The starting design is a nanobody that meets its target, a cold shock domain-containing protein from Phytoplasma, with all three of its CDR loops. Every structure and outcome described here is predicted by a model, and none has been measured in an experiment.

The target's sequence: MEKQTKVKWQGTTKWFNTQKSFGFIKGATPIGEIPTSEIAEQFGVDASEIDQLVDKRVKEEDDLFCHANNIIQGNTKPLPGHYQNSRYKKLEENDKVEFFIKLVNGREQACFIVLV

The starting nanobody: QVQLVESGGGLVQAGGSLRLSCAASGYIISIYIMGWFRQAPGKEREGVAAMRRVSGRTLYADSVKGRFTISRDKGKNTVYLQMDSLKPEDTATYYCAASSRAGWKEEYLQWGQGTQVTVSS

The predicted pose of the binder on its target:
């Protein structure tokens, strides 16, 4: 059986407005393909969310819109620790990020955004 | 899926040093964080050190700060744990772990088979 995959991207935060909860990523570049079953497991999402993911940009040179709701926040301490769930999600200029791209109503945006 | 293979464990006298290695293979592009846990007999497994694969940002348990150093190779698919000033309390099985999620929690980590470190007094 052929496994379906989606392209994973990398980029750099151009700017992000914390108060308005959105910003843009520059330099979006593909870094490989991830099986859809793995994406579902990694992010706890179903097939409908994965089906929205695209493998090509509409226009490669455009900055990529990102909303705070699509930023994945994680705890990186060695021990189990308290984390603030999604109450405060943000990026800072020049953060390195990895993400997928979804197309919703004709508009591209970054999703499953992980600060790397 | 990712396969993790540890090496470098052994027996060492207190005050000595060891260097552990963990090689990752498979879908390494899915890994965001790699690091080390340890478990002594009769005790719970505890985190030791972690590193973000791309940025190299590190985190250490308080008990090992200043003595242990996590690092990586140029390809970013092998991590090392340099253990200096070893104490008998550091005796444990050391496990390499990897996270394909943004966080670092035992319940979703991928694990190596472990390597024994024994520090004699």
């Amino acid at each position: 059986m052929e496994k379906q995959t989606k392209v994973k991207w990398q980029g750099t935060t151009k700017w992000f407005n914390t108060q308005k909860s959105f910003g843009f990523i520059k330099g979006a570049t593909p870094i490989g393909e991830i099986p859809t079953s793995e994406i579902a497991e990694q992010f706890g999402v179903d097939a409908s969310e994965i089906d929205q993911l695209v493998d090509k940009r509409v226009k490669e040179e455009d900055d990529l819109f990102c909303h705070a709701n699509n930023i994945i926040q994680g705890n990186t301490k060695p021990l189990p620790g308290h984390y603030q769930n999604s109450r405060y999600k943000k990026l800072e200029e020049n953060d390195k990020v990895e993400f997928f791209i979804k197309l919703v109503n004709g508009r591209e945006q970054a999703c499953f955004i992980v600060l790397v | 899926q990712v396969q993790l293979v540890e090496s470098g464990g052994g027996l060492v006298q207190a005050g000595g040093s060891l260097r552990l290695s963990c090689a990752a293979s498979g879908y390494i592009i899915s890994i965001y964080i790699m690091g080390w846990f340890r478990q002594a007999p009769g005790k719970e497994r505890e985190g030791v050190a972690a590193m973000r694969r791309v940025s190299g940002r590190t985190l250490y348990a308080d008990s090992v700060k200043g003595r242990f150093t996590i690092s990586r190779d140029k390809g970013k698919n092998t991590v090392y744990l340099q253990m200096d000033s070893l104490k008998p309390e550091d005796t444990a099985t050391y496990y390499c772990a990897a996270s394909s999620r943004a966080g670092w929690k035992e319940e979703y980590l991928q694990w190596g088979q472990g390597t024994q470190v024994t520090v004699s007094s």

Residues are numbered sequentially along each chain, not by an antibody scheme. In CDR1, Tyr27 rests on the target's Pro35, and Ile29 lies against target Ile31, Gly32 and Ile34 while its backbone hydrogen-bonds to Lys8. Ser30 bonds to the target's Glu38, and Tyr32 bonds to Lys8 and packs against it, Val114 and Val116. CDR2 holds the end of the target chain, Leu115 and Val116, through Arg52, Val54 and Ser55, while Arg53 forms a salt bridge with target Glu98. In CDR3, Ser100 meets the target's Gln42, Ala102 its Ile72 and Val114, and Trp104 its Thr76.

Mutations are always in the nanobody. Each trial is built on and compared with the incumbent, the best design so far.

Trial 1 makes Y27M and Y32R, and underperforms in silico by a wide margin. The model cannot place the variant reliably, so only the old contacts can guide us. Methionine removes the ring that lay on target Pro35, and arginine brings a positive charge beside the target's Lys8. Repulsion is a plausible cause, though either mutation could be responsible.

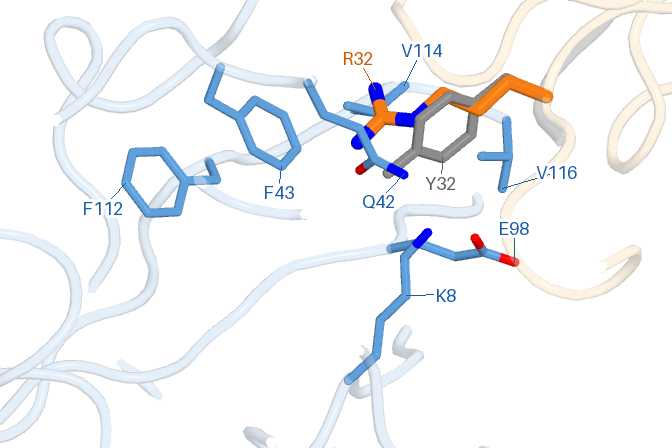
Y32R, laid onto the earlier pose near target Lys8, Val114 and Val116, with the old side chain gray, the new one orange and target residues blue. These views use one predicted model apiece and draw its polar contacts as dashes; the text counts only contacts that most of the models share.

Trial 2 pairs Y27F with R101Y and also underperforms badly, with no dependable binding mode. Phenylalanine keeps a ring for target Pro35, and Arg101 only grazed the target's Glu41 and Gln42, so the contacts explain little. Losing a positive charge near an acidic helix may matter.

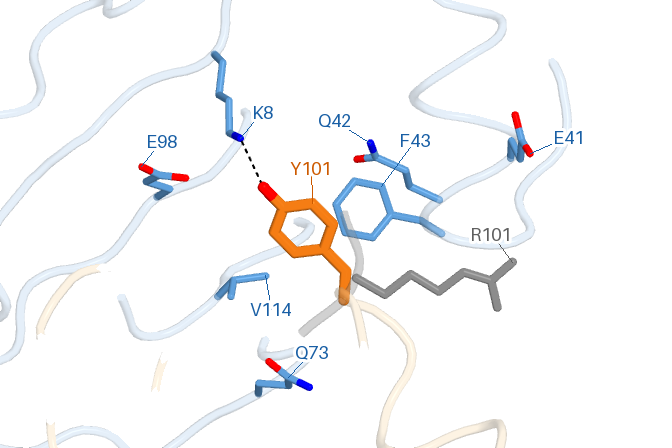
R101Y, with target Glu41, Gln42 and Phe43.

With Y32H and G103S, trial 3 heavily underperforms the incumbent, and its placement is uncertain. Histidine is shorter than tyrosine and may be unable to reach target Lys8 while covering Val114 and Val116. Gly103 only brushed the target's Gly74, but glycine allows backbone angles that serine disfavors, so the loop's shape could also suffer.

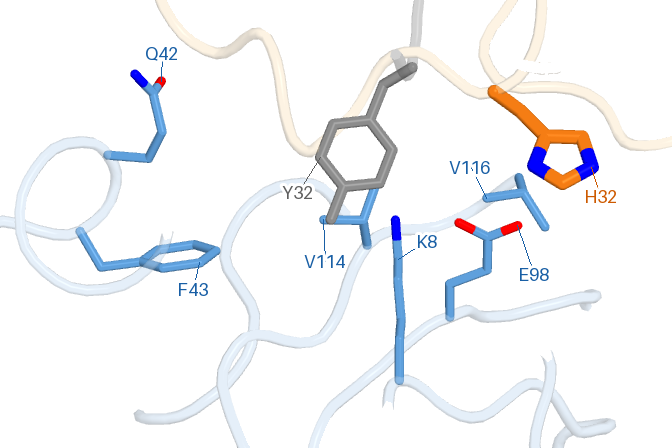
Y32H, with target Lys8, Val114 and Val116.

Trial 4 introduces S30G and R52Y. It underperforms sharply, yielding no trustworthy pose. Glycine has no hydroxyl to offer target Glu38 and makes CDR1 more flexible. Arg52 bonded to the backbone of target Leu115 and leaned on Val116, a reach that a rigid tyrosine may struggle to copy.

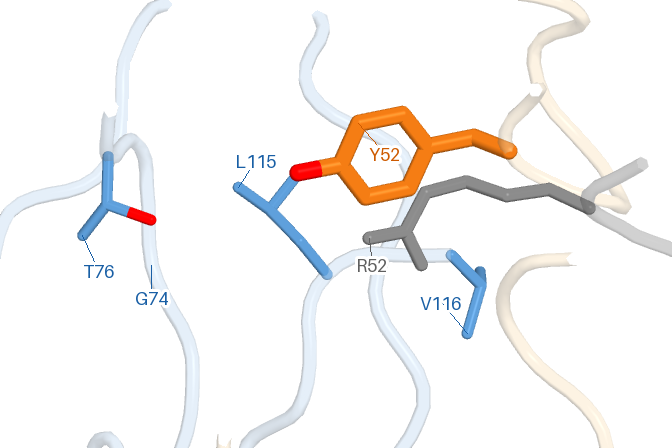
R52Y, with target Leu115 and Val116.

Y27G and L59Q, in trial 5, underperform by a long way and leave the complex unresolved. Glycine strips away the whole side chain that covered target Pro35. Leu59 had no consistent contact, which makes position 27 the easier suspect, but the pair cannot be separated.

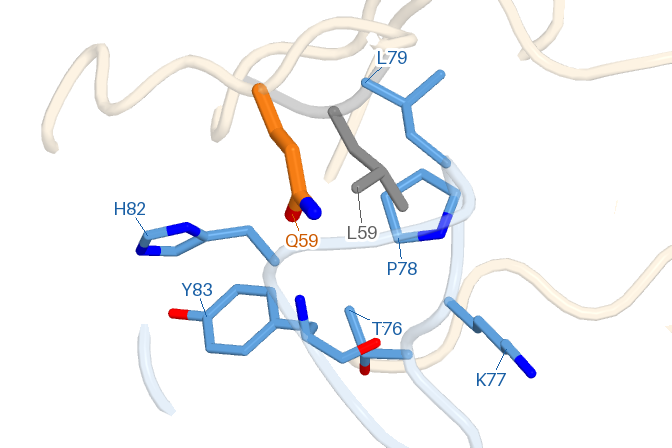
L59Q, with target Pro78, Leu79 and His82.

Trial 6 combines S55T and A102E, and the variant greatly underperforms, without a credible pose. Ser55 bonded to the backbone of target Val116 through both its own backbone and its side chain, an arrangement that threonine's extra methyl could crowd. Glutamate puts a charge where alanine sat against the target's nonpolar Ile72 and Val114, which is probably costly.

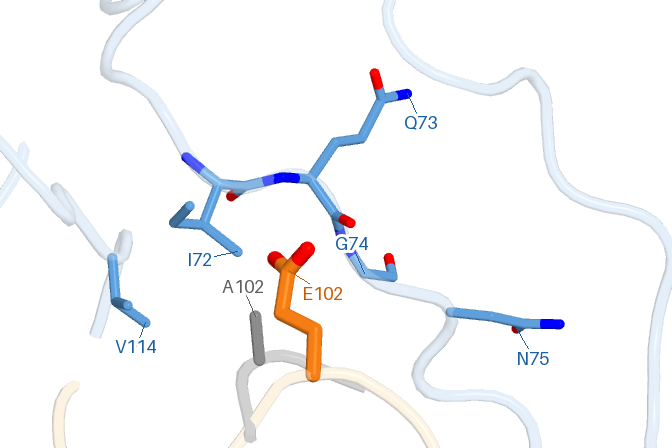
A102E, laid onto the earlier pose near target Ile72 and Val114.

In trial 7, S30V and L59R underperform severely, and again no pose is convincing. Valine cannot make the side-chain hydrogen bond that Ser30 made to target Glu38, and arginine adds charge at a position with no regular partner. Which change hurts is unclear.

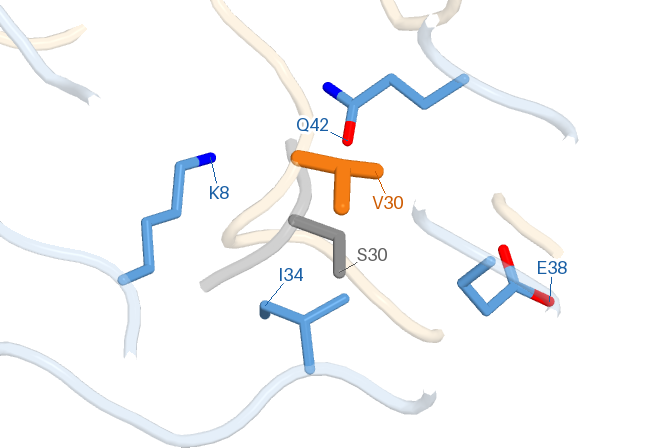
S30V, with target Ile34, Glu38 and Gln42.

Trial 8 tries Y27R and I29H, which underperform by a large margin and give no reliable structure for the complex. Tyr27 and Ile29 together covered the target's largely nonpolar stretch from Ile31 to Pro35. A charged side chain and a polar ring are likely to match that surface less well.

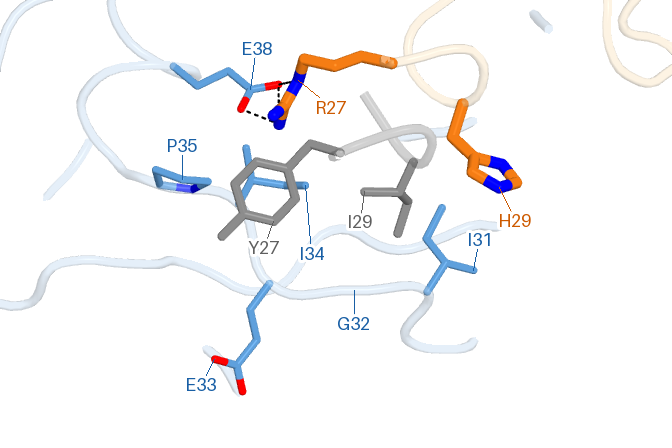
I29H and Y27R, with target Ile31, Gly32, Ile34 and Pro35.

For trial 9, the mutations are Y27L and R53P. The design underperforms drastically, and the model finds no firm placement. Leucine stays hydrophobic but lacks a flat face for target Pro35. Proline cannot form Arg53's salt bridge to target Glu98, and it may also distort the CDR2 backbone.

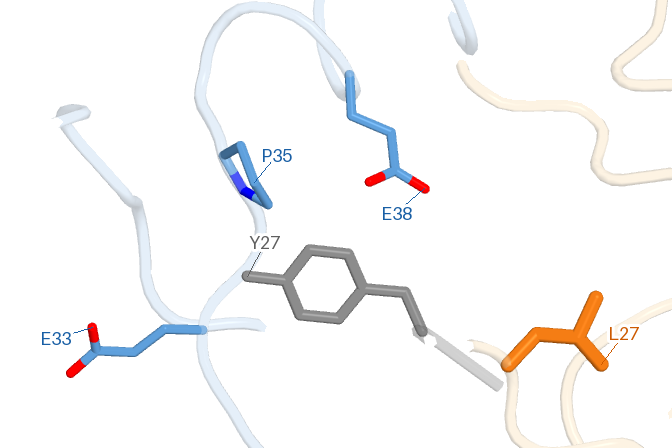
Y27L, laid onto the earlier pose near target Pro35 and Glu38.

Trial 10 brings R53Y and S100Q, and falls far behind, underperforming with no secure pose. Tyrosine gives up the charge that paired with target Glu98. Glutamine lengthens the side chain that touched the target's Gln42, but evidently does not make this pair workable.

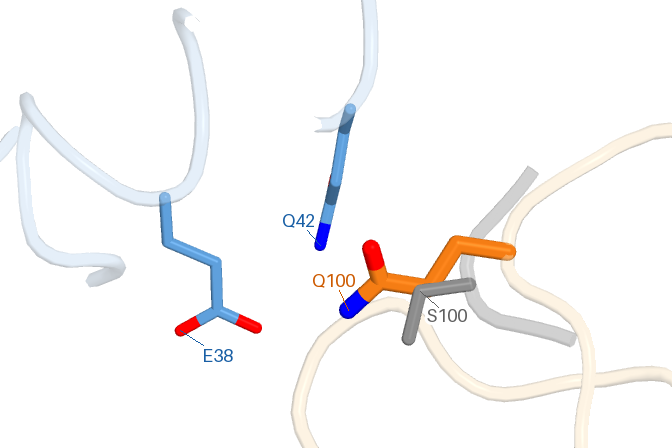
S100Q, laid onto the earlier pose near target Glu38 and Gln42.

Trial 11, with Y27S and I33Y, strongly underperforms and cannot be positioned with confidence. Serine offers target Pro35 little surface. Ile33 made no lasting contact, although a bulky tyrosine there might disturb neighboring loops. Every replacement of Tyr27 so far has fared poorly, suggesting that tyrosine suits the site, but each came with a second mutation.

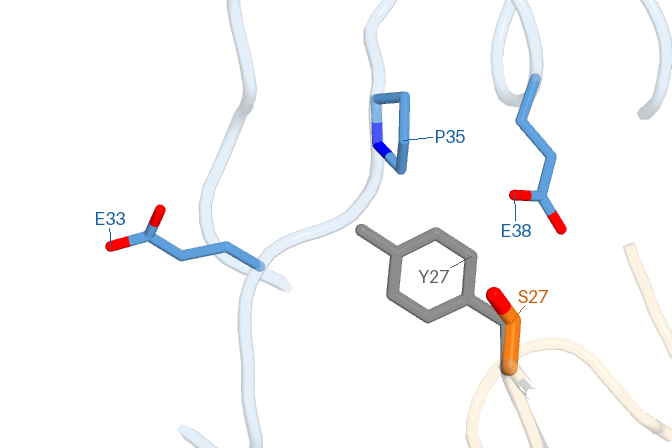
Y27S, laid onto the earlier pose near target Glu33, Pro35 and Glu38.

Trial 12 makes S100R and K105H, and outperforms the incumbent in silico. Where serine simply lay against target Gln42, Arg100 forms salt bridges with Glu38 and Glu41, and its backbone bonds to Gln42. A long, positive side chain suits this acidic helix, offering a charge that glutamine lacked. His105 settles against the target's Tyr83, whereas lysine had no stable partner, so either mutation may contribute. The pose shifts, and Ile29 loses touch with target Ile31. Both mutations carry forward into the new incumbent.

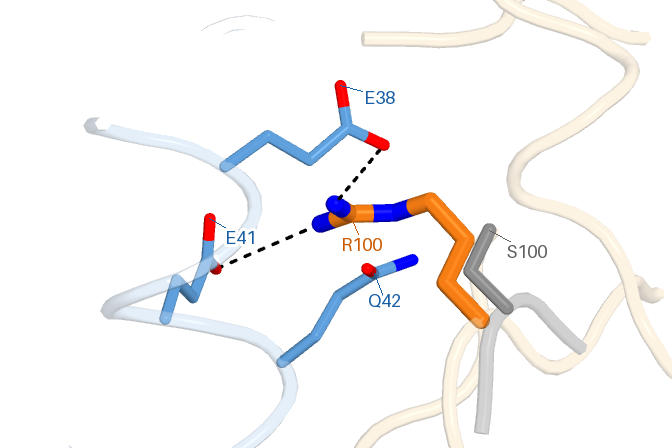
S100R, with target Glu38, Glu41 and Gln42.

Trial 13 adds S30F and R53Y, and underperforms the new incumbent by far, with no believable pose. Ser30 by now bonded to target Glu38 and, through its backbone, to Gln42, and phenylalanine may be too large to sit so close to that helix. As in trial 10, tyrosine at position 53 forfeits the salt bridge to target Glu98.

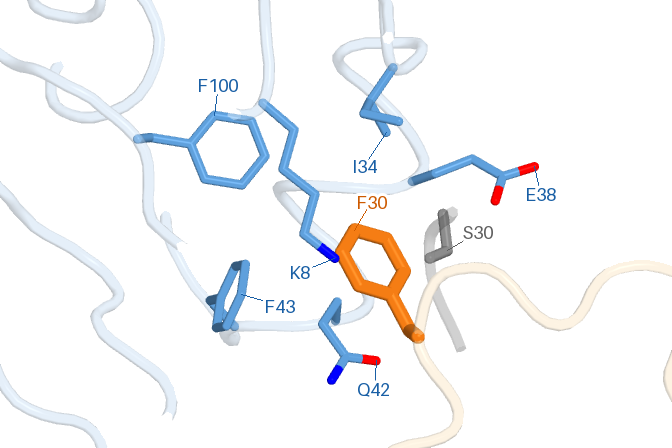
S30F, with target Ile34, Glu38, Gln42 and Phe43.

I33L and G103S make up trial 14, which underperforms substantially. This variant does have a pose, and little changes in it. Leu33, like isoleucine, stays clear of the target, and Ser103, like glycine, only skims target Gly74 and Asn75. Arg52 even gains packing against target Leu115. The contacts do not explain the drop, though G103S also appeared in trial 3.

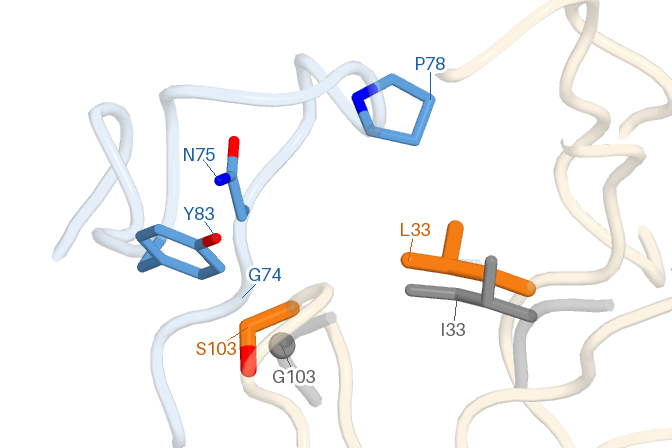
G103S and I33L, with target Gly74, Asn75, Pro78 and Tyr83.

Trial 15 makes Y32F and S55A, and underperforms dramatically, leaving the binding mode undetermined. Each mutation deletes a hydroxyl: Tyr32's bonded to target Lys8, and Ser55's to the backbone of target Val116. Since the shapes hardly change, at least one of these hydrogen bonds probably matters.

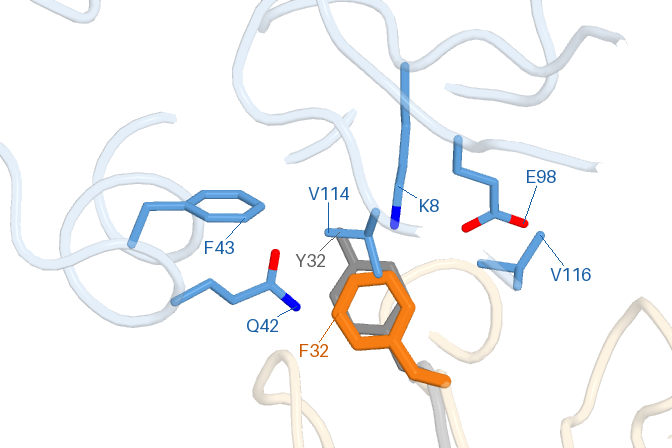
Y32F, with target Lys8, Val114 and Val116.

In trial 16, I29L and S30T outperform the incumbent in silico. Leu29 keeps the backbone bond to target Lys8 and the packing on Gly32 and Ile34, and it recovers the contact with Ile31. Thr30 gives up serine's bond to target Glu38, keeps the backbone bond to Gln42, and packs against Ile34 and Gln42. Tyr27 now also touches Glu38. Closer packing plausibly accounts for the gain, though neither mutation can be credited alone, and the position 30 bond to Glu38 proves dispensable here. Both mutations are kept.

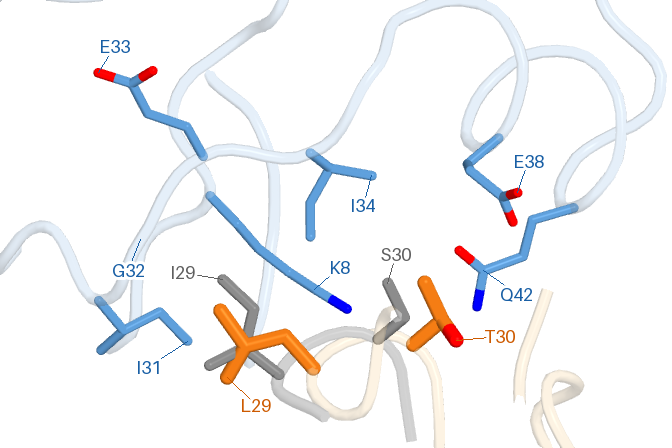
I29L and S30T, with target Lys8, Ile31, Ile34, Glu38 and Gln42.

The best design overall carries I29L, S30T, S100R and K105H: QVQLVESGGGLVQAGGSLRLSCAASGYILTIYIMGWFRQAPGKEREGVAAMRRVSGRTLYADSVKGRFTISRDKGKNTVYLQMDSLKPEDTATYYCAASRRAGWHEEYLQWGQGTQVTVSS

It outperforms the start in silico, and its predicted interface is moderately confident. In this model, the backbone of the nanobody's Gln1 bonds to target Glu38, and Leu59 packs on target Pro78 and Leu79. Arg53, Trp104 and His105 are no longer among the main contacts.

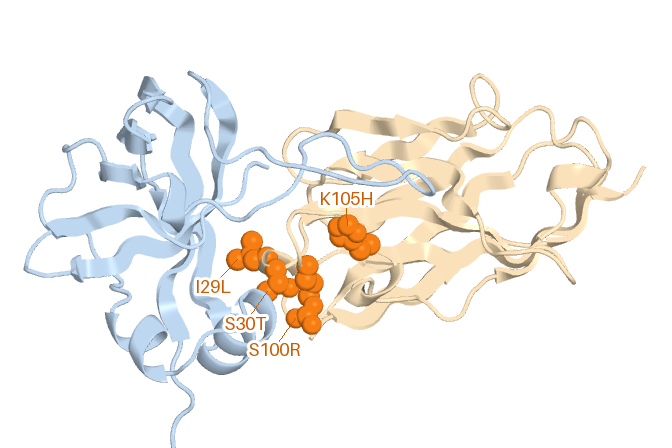
The final complex, with the target pale blue, the nanobody pale orange and the side chains that differ from the start as orange spheres.

On this target, the predictions favor a long, positive side chain at nanobody position 100, facing the target's Glu38 and Glu41. Over the target's Ile31 to Pro35, they favor tyrosine at 27, an aliphatic residue such as leucine at 29, and a small hydroxyl-bearing residue such as threonine at 30. They also favor keeping Tyr32 against the target's Lys8, Val114 and Val116, and keeping Arg52, Val54 and Ser55 around the end of the target chain. Position 102 appears best left small and nonpolar beside target Ile72.

The predictions disfavor charged or polar residues on the nonpolar patches, bulk at position 30, and removing the hydroxyls of Tyr32 and Ser55 together. Variants that replace Arg53 or Gly103 also fare poorly, even though neither is a main contact in the final model. Because every trial changes two residues, these preferences for individual positions remain inferences.